# Editing a minibinder against orotate phosphoribosyltransferase

The target was orotate phosphoribosyltransferase from Candidatus Marsarchaeota.

Target sequence: MEIAKRLYQQGAIVFGSFTLNSGIKSPVYLDLRVLPSYPDVFRELVELSLKRLHELNFDTLAGVATGGLPWASVISYALSKPLVYVREESKEHGRRSLVEGALKGGESVLVVDDVATTGSSLAKAVDVLRSARCVVNYAFVIVDREQGALELLRSKRVQLLRLFTLKEILSSLCTQENPRDVQLKAKEALTWLKTEPLGVKEM

Starting binder: MTVEEMLAFVNSQNGPNIAQARNILRAILAAESGDGDDDDGDSDRPTMDPEVALEQFLTPEQLEALRRLQ

A model of the two together, with the target as the first chain:
Amino acid sequence: MEIAKRLYQQGAIVFGSFTLNSGIKSPVYLDLRVLPSYPDVFRELVELSLKRLHELNFDTLAGVATGGLPWASVISYALSKPLVYVREESKEHGRRSLVEGALKGGESVLVVDDVATTGSSLAKAVDVLRSARCVVNYAFVIVDREQGALELLRSKRVQLLRLFTLKEILSSLCTQENPRDVQLKAKEALTWLKTEPLGVKEM
Amino acid sequence: MTVEEMLAFVNSQNGPNIAQARNILRAILAAESGDGDDDDGDSDRPTMDPEVALEQFLTPEQLEALRRLQ
């Protein structure tokens, strides 16, 4: 997969030893927020996204702020579909999600983000859109990290669509066309990803 | 040394892993500023010592040069 090599070269995938904000210790960091700064790979991923989405039946896009906004915006423009976005608002009594933009009620909404990990941001977006009387059957991400989002969204009767899984990206980086040190780091990350910290059985 | 000063150093360097080093430092800086849009795990950022993060990407010569600036 040529995309995986470009993601690595542009630094969207970084191998190492990381302590993440969630407390997870991970051999791989994934950050797609840099990709709009690289027009060639950004365009290619948008084109793949459009190919995936152009026959999907929905009325309106909702981008999840902030990582989802560049993708949702370009897809909205290319498909001539209305766009809203979902953001977090900090309040004295906790966090809540808000929709920015115009909704009439009754629209079928596609929720868009760049990465799905646990799916909690997507699930919150689904909930707030349904509270605004929208129908949400689908969510779309560029990369699914396979850390619970598919199951969470299924439990909310939402189908998660994705261009790639983290497993697919790492598997591609293990191939002979990549430098040996990259192959070894990708293999280590694949082994880590297949561990069952989430209680999910793969067999 | 601040994360911004480390970024300036990294931006002055060349090498195969400099893009990765830059992206990790920017992610740490973003986490410190609290401008993330999701802290529930979907946009999970590194929350670690930036020098420890950089040590994984810099050559020994680059790391020595960085430490001489401190």

However plausible, the structures and binding effects described here were computed, not measured.

## 1. D37E, D42E, Q56R

D37E, D42E and Q56R versus the starting baseline: the predicted advantage went to the baseline. Binder Asp42 had hydrogen-bonded to the target backbone from Thr117 through Ser121, whereas Glu42 only brushed that stretch. Backbone amides can cradle a carboxylate, and the longer glutamate may have fitted poorly. Binder Arg56 also lost glutamine's hydrogen bond to target Ser17, while position 37 had little contact to lose.

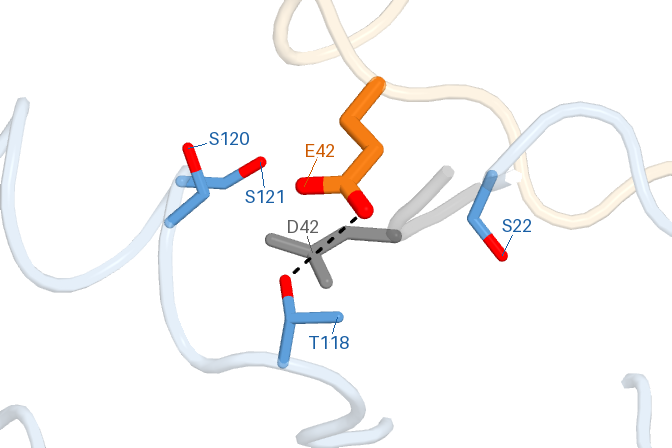
D42E near target Ser22, Thr118, Ser120 and Ser121, with the old binder laid onto the new pose (old side chain gray, new orange, target residues blue). The close-ups each come from a single predicted structure, whose polar contacts are dashed; the description keeps to bonds found in a majority of the models.

## 2. S12R, N23T, G41P

The S12R, N23T and G41P edits were predicted to help binding, and this mutant became the baseline. Binder Thr23 kept asparagine's hydrogen bond to the target's Gly11 backbone, gave up the one to Gln10, and added packing against Val14 and Tyr29. Threonine's hydroxyl and methyl plausibly suited this partly polar, partly greasy spot. Binder Arg12 and Pro41 made little or no contact, though their contributions could not be excluded.

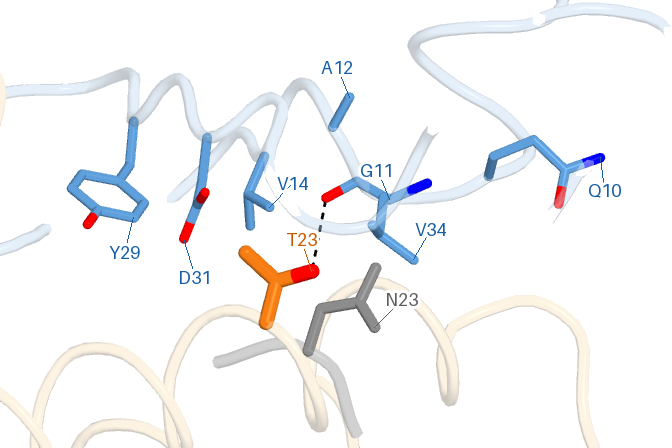
N23T among target Gln10, Gly11, Val14 and Tyr29.

## 3. A19L, I24V, Q56M

The computed binding call for A19L, I24V and Q56M was a loss, so the baseline stood. Binder Leu19 reached target Gln10, but the shorter Val24 lost touch with target Tyr29. Binder Met56 gave up the hydrogen bond to target Ser17 and leaned on target Phe18, which the binder's Met48 and Phe57 no longer contacted. The new packing may merely have displaced the old.

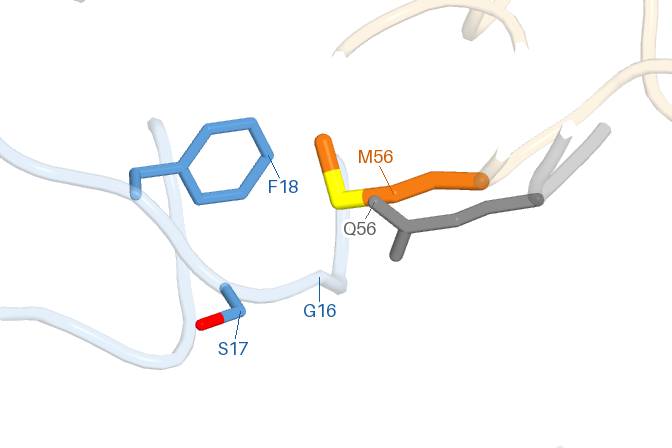
Q56M beside target Gly16, Ser17 and Phe18.

## 4. T23V, I24G, M48R

In summary, T23V, I24G and M48R were a large predicted setback and were discarded. The mutant could not be placed reliably on the target, so only the old contacts offered clues. Binder Thr23, Ile24 and Met48 had together covered target Val14, Phe18 and Tyr29. Removing a hydroxyl, putting glycine in a helix and bringing a charge to that hydrophobic patch could each have done harm.

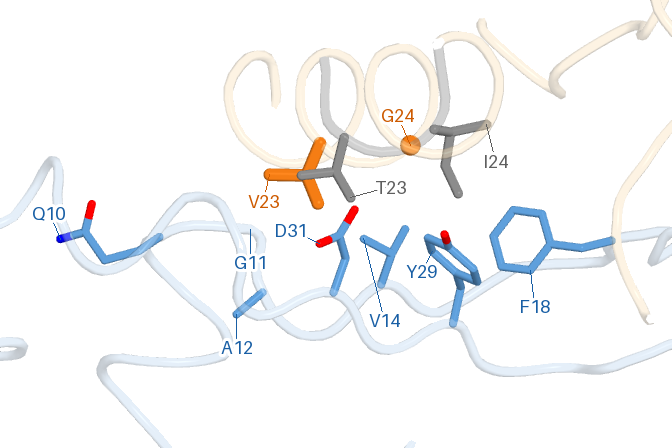
T23V and I24G, laid onto the baseline's pose, near target Gly11, Val14, Phe18 and Tyr29.

## 5. Q20I, D40L, P46L

Binding was modelled for Q20I, D40L and P46L, which hurt it and were not kept. Binder Ile20 and Leu40, lacking polar side chains, lost hydrogen bonds to target Tyr8 and Ser121, respectively. Binder Leu46 stayed on target Tyr29 but exchanged Leu20 for Phe18. The pose shifted too, and binder Thr23 let go of target Gly11 and Val14.

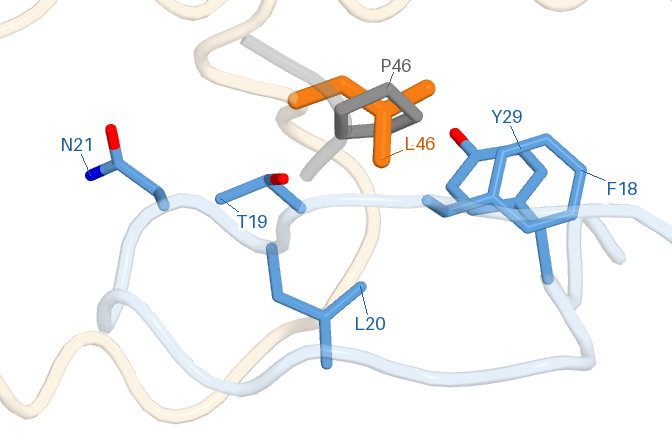
P46L near target Phe18, Leu20 and Tyr29.

## 6. D39L, R45W, M48L

D39L, R45W and M48L against the baseline: the baseline kept the predicted advantage. Binder Leu39 gained backbone hydrogen bonds with target Ala65 and Ser121, and Trp45 replaced a like-charge encounter with packing on target Arg33. Binder Leu48 still met target Phe18. However, binder Asp40 now sat near target Asp113 and Asp114, where repulsion may have offset the apparent gains.

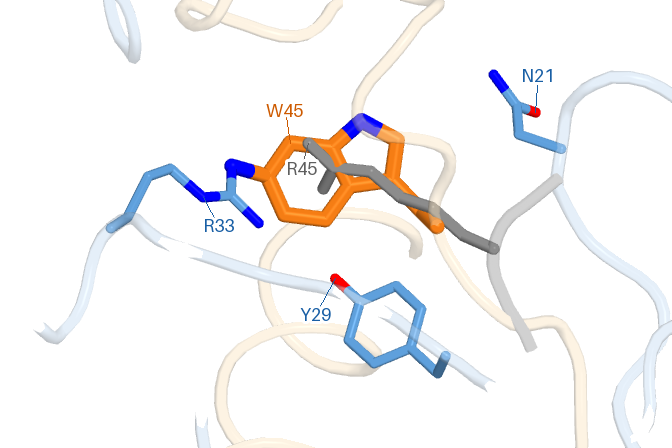
R45W beside target Asn21, Tyr29 and Arg33.

## 7. D39Q, P41A, D44E, P46E

The D39Q, P41A, D44E and P46E edits hurt predicted binding badly and were dropped. None of the new residues held a steady contact. Previously, binder Asp44 had hydrogen-bonded to target Ser22, and binder Pro46 had rested on target Leu20 and Tyr29. A charge in that hydrophobic seat may have helped dislodge the loop, including binder Thr47, which lost its backbone pairing with target Thr19.

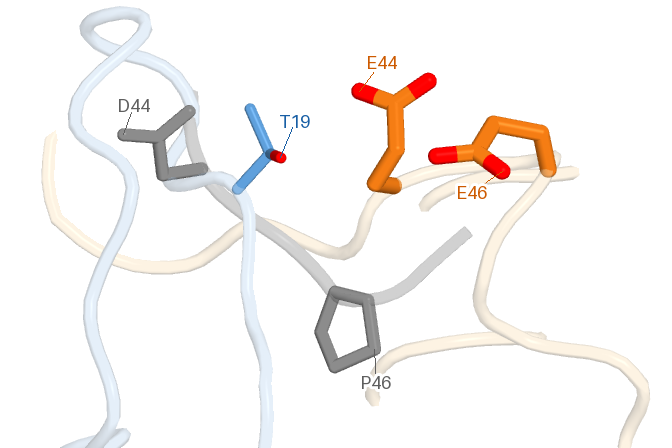
D44E and P46E with target Thr19, the old binder laid onto the new pose.

## 8. T23W, D40E, P41F, S43A

For T23W, D40E, P41F and S43A, the binding call was a predicted loss, leaving the baseline unchanged. Binder Trp23 lay against target Gly11 and Val34 without threonine's hydrogen bond. Its bulk possibly drove the accompanying shift in pose, in which binder Gln20 lost its bond to target Tyr8. Binder Glu40 lacked aspartate's bond to target Ser121, while Phe41 and Ala43 offered almost no contact.

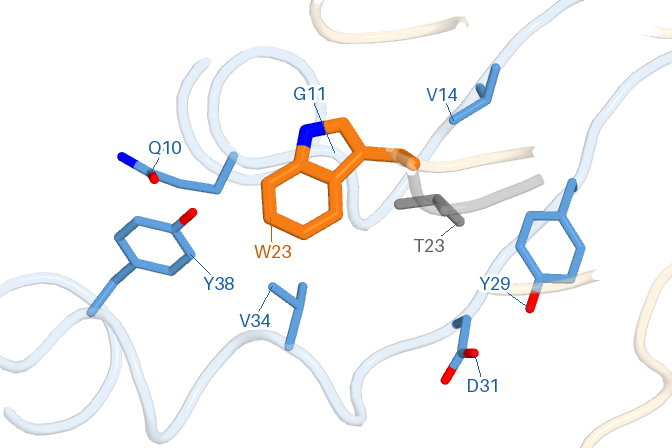
T23W among target Gly11, Val14, Tyr29 and Val34.

## 9. A19P, A30E, F57I

Taken together, A19P, A30E and F57I were a predicted improvement and gave the next baseline. Binder Pro19 settled against target Gln10, which alanine had only grazed, and binder Glu30 formed a new salt bridge with target Arg33. Binder Ile57 retained target Val14 but lost Phe18. Charge pairing and proline's rigidity were both plausible contributors, though neither was tested alone.

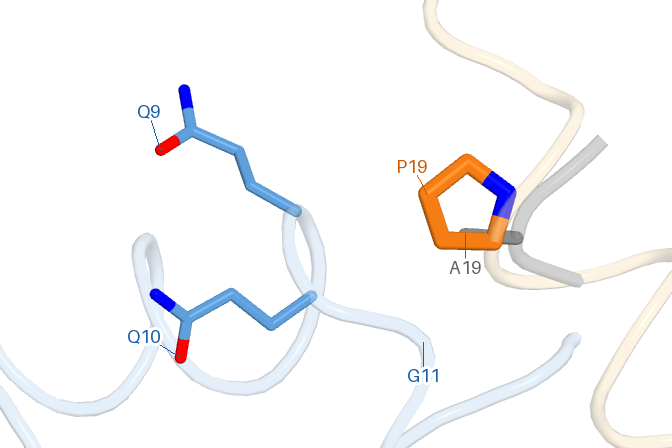
A19P beside target Gln9, Gln10 and Gly11.

## 10. P19A, P41G, P46V, M48E

Binding was computed for P19A, P41G, P46V and M48E, which weakened it and were set aside. Binder Ala19 still met target Gln10, but Gly41 and Val46 lost packing on target Thr118 and Leu20, respectively. Binder Glu48 traded methionine's contact with target Phe18 for hydrogen bonds to Thr19. Those bonds, which compete with water, perhaps failed to repay the lost hydrophobic contact.

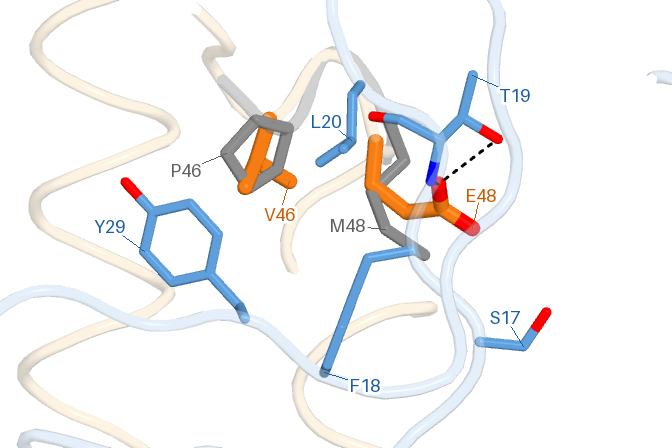
P46V and M48E near target Phe18, Thr19, Leu20 and Tyr29.

## 11. P41G, T47V, Q56E

P41G, T47V and Q56E versus the baseline: a predicted tie, so the baseline stayed. Binder Val47 paired with target Thr19 through its backbone, which needed no hydroxyl, and binder Glu56 still hydrogen-bonded to target Ser17. Binder Gly41 lost packing on target Thr118, and neighboring Asp40 lost its salt bridge to target Lys124, with no evident net cost.

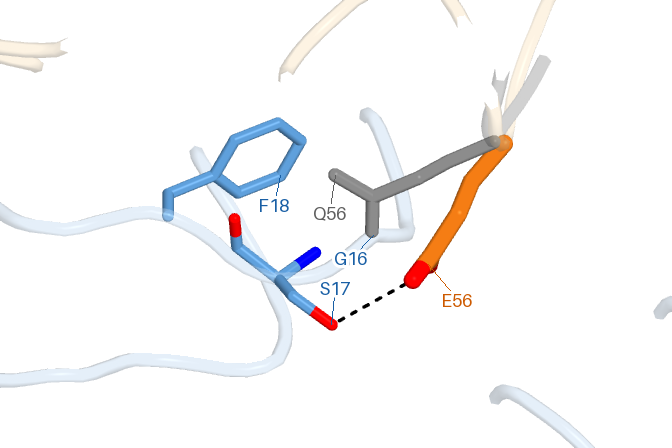
Q56E beside target Gly16, Ser17 and Phe18.

## 12. Q20H, E30M, P46S

The Q20H, E30M and P46S edits were predicted to hurt binding severely and were rejected. Binder His20 reproduced glutamine's contacts, but the uncharged Met30 could not form the salt bridge with target Arg33. Small, polar Ser46 in the binder gave up proline's packing on target Leu20 and Tyr29, a plausible source of harm that this mutant did not isolate.

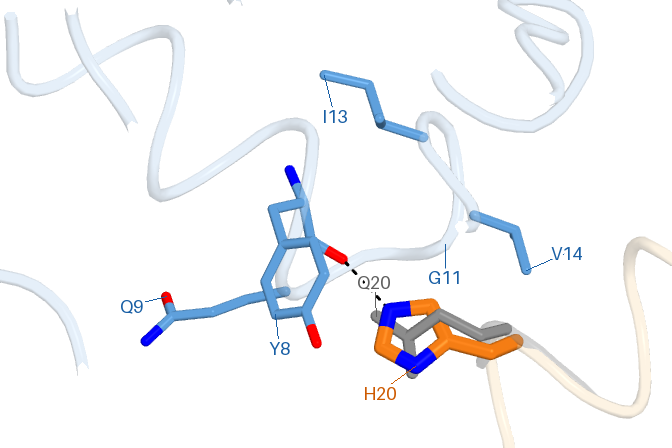
Q20H among target Tyr8, Gly11 and Val14.

## 13. E30K, D38L, T47V

The predicted binding call for E30K, D38L and T47V was no change, and the baseline was retained. Binder Val47 again preserved the backbone pairing with target Thr19, and binder Leu38 remained peripheral. Binder Lys30 replaced the salt bridge to target Arg33 with a like-charge encounter. Unless another edit compensated, that bridge mattered little, which pointed toward other explanations for mutants 9 and 12.

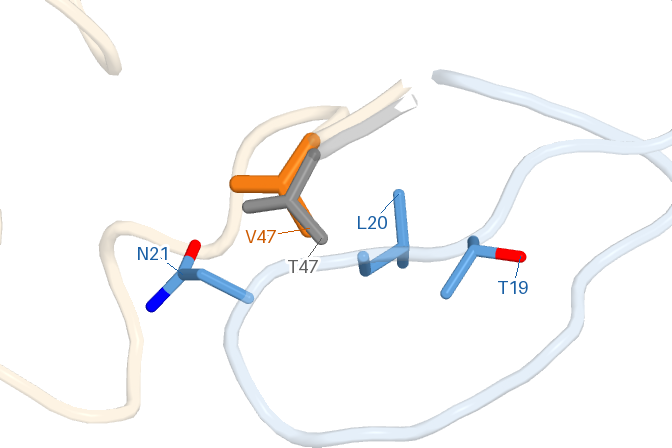
T47V alongside target Thr19, Leu20 and Asn21.

## 14. A27L, G36Y, D40S

Overall, A27L, G36Y and D40S were a computed setback and went no further. Binder Ser40 lost aspartate's links to target Ser120 and Lys124, and binder Tyr36 lost glycine's backbone bond to target Lys91. Binder Leu27 still contacted target Tyr29, but binder Thr23 and Ile24 no longer did, suggesting that leucine crowded out its neighbors.

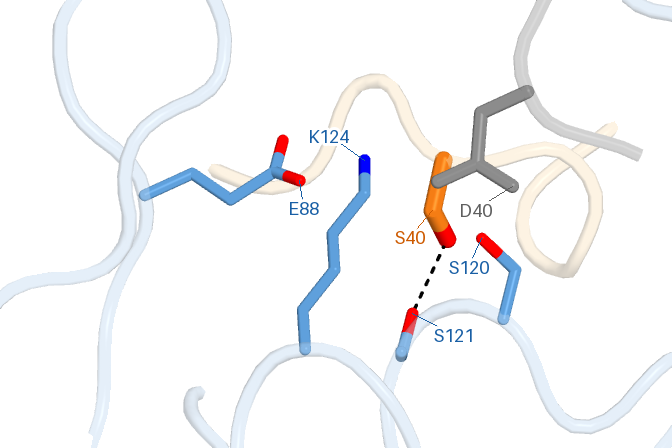
D40S near target Glu88, Ser120, Ser121 and Lys124.

## 15. A27I, E30D, G36S, R45K

Binding was modelled for A27I, E30D, G36S and R45K, which reduced it, so the baseline held. Binder Asp30 kept the bridge to target Arg33 and Lys45 kept the backbone pairing with target Asn21, though Ser36 lost the bond to target Lys91. With Ile27, the binder's Thr23 and Ile24 again left target Tyr29, strengthening the case against bulk at position 27.

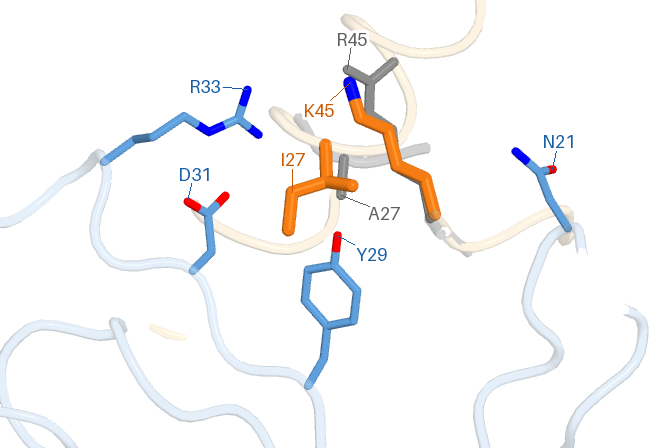
R45K and A27I near target Asn21, Tyr29, Asp31 and Arg33.

## 16. P19D, Q20N, D38P, D44E

P19D, Q20N, D38P and D44E against the baseline: a large predicted advantage to the baseline, which remained. Binder Asp19 gained a hydrogen bond to target Tyr38, but Asn20, perhaps too short, lost glutamine's bond to the target's Tyr8 backbone. Binder Glu44 kept a bond to target Ser22 while losing those to the Asn21 and Ser22 backbone. Binder Pro38 scarcely met the target, though it may have constrained the loop.

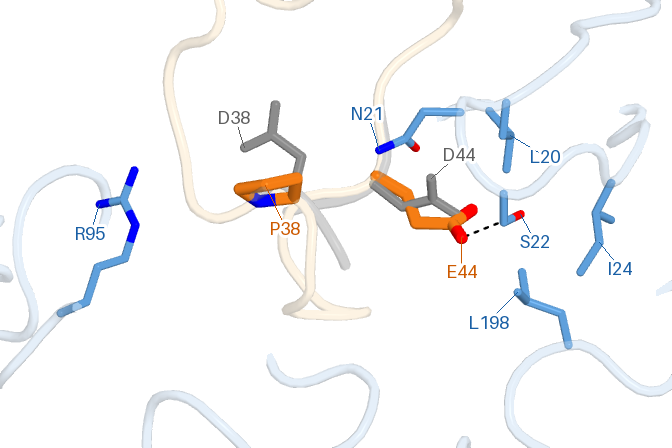
D44E and D38P with target Leu20, Asn21, Ser22 and Arg95.

## 17. I24V, A27S, D44E, P46I

The I24V, A27S, D44E and P46I edits helped predicted binding and were kept. Binder Ser27 added a hydrogen bond to target Tyr29 with little extra bulk. Binder Val24 covered target Val14 and Phe18, while binder Ile46 spanned target Phe18 and Tyr29. Binder Glu44 left target Ser22 for a salt bridge with Arg145 and a backbone bond to Tyr29. Both I24V and D44E had appeared in losing mutants, so their value may have depended on the accompanying edits.

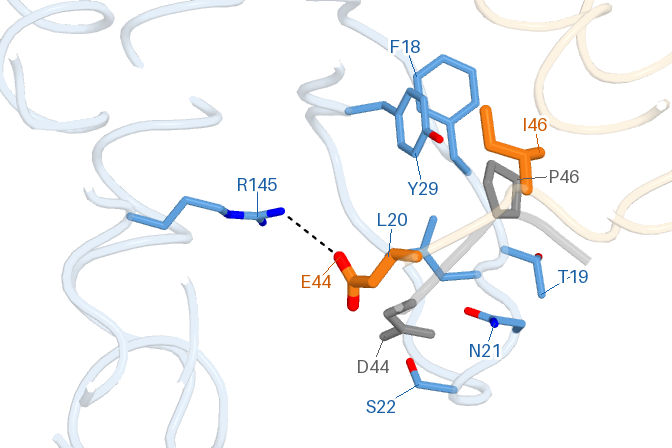
D44E and P46I among target Phe18, Leu20, Ser22, Tyr29 and Arg145.

## The final design and what the target favored

Mutant 17 was the best overall, with a confidently modelled interface and far better predicted binding than the start. It combined the edits of mutants 2, 9 and 17.

Final binder: MTVEEMLAFVNRQNGPNIPQARTVLRSILEAESGDGDDDDPDSERITMDPEVALEQILTPEQLEALRRLQ

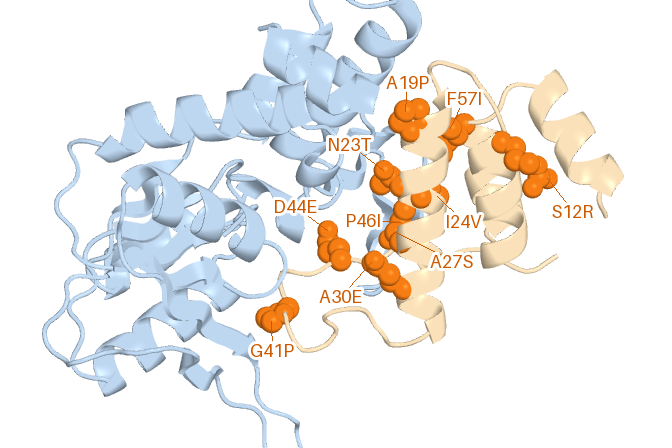
The final complex, with the target pale blue, the binder pale orange and side chains that differ from the start as orange spheres.

Because edits always came in groups, each preference was an inference. The predictions favored compact coverage of target Val14, Phe18 and Tyr29. In the binder, that meant threonine at 23, a branched hydrophobic residue at 24, a small residue at 27, proline or isoleucine at 46, and methionine at 48. Hydrophobicity alone did not ensure success, since mutants with leucine or valine at 46, or leucine at 48, fell behind.

Around that patch, the predictions favored polar groups that reached the target backbone: binder Gln20 to target Tyr8, binder Asp42 to the target's Thr118 loop, and glutamine or glutamate at binder position 56 to target Ser17. Binder positions 45 and 47 paired with the target through their own backbones, while an acid at 44 could engage target Ser22 or Arg145. Binder positions 30 and 47 appeared tolerant of substitution.

The predictions disfavored binders with bulk at 23 or 27, glycine at 24, polar or charged residues at 46 or 48, or replacements for Gln20 and Asp42, even chemically similar ones.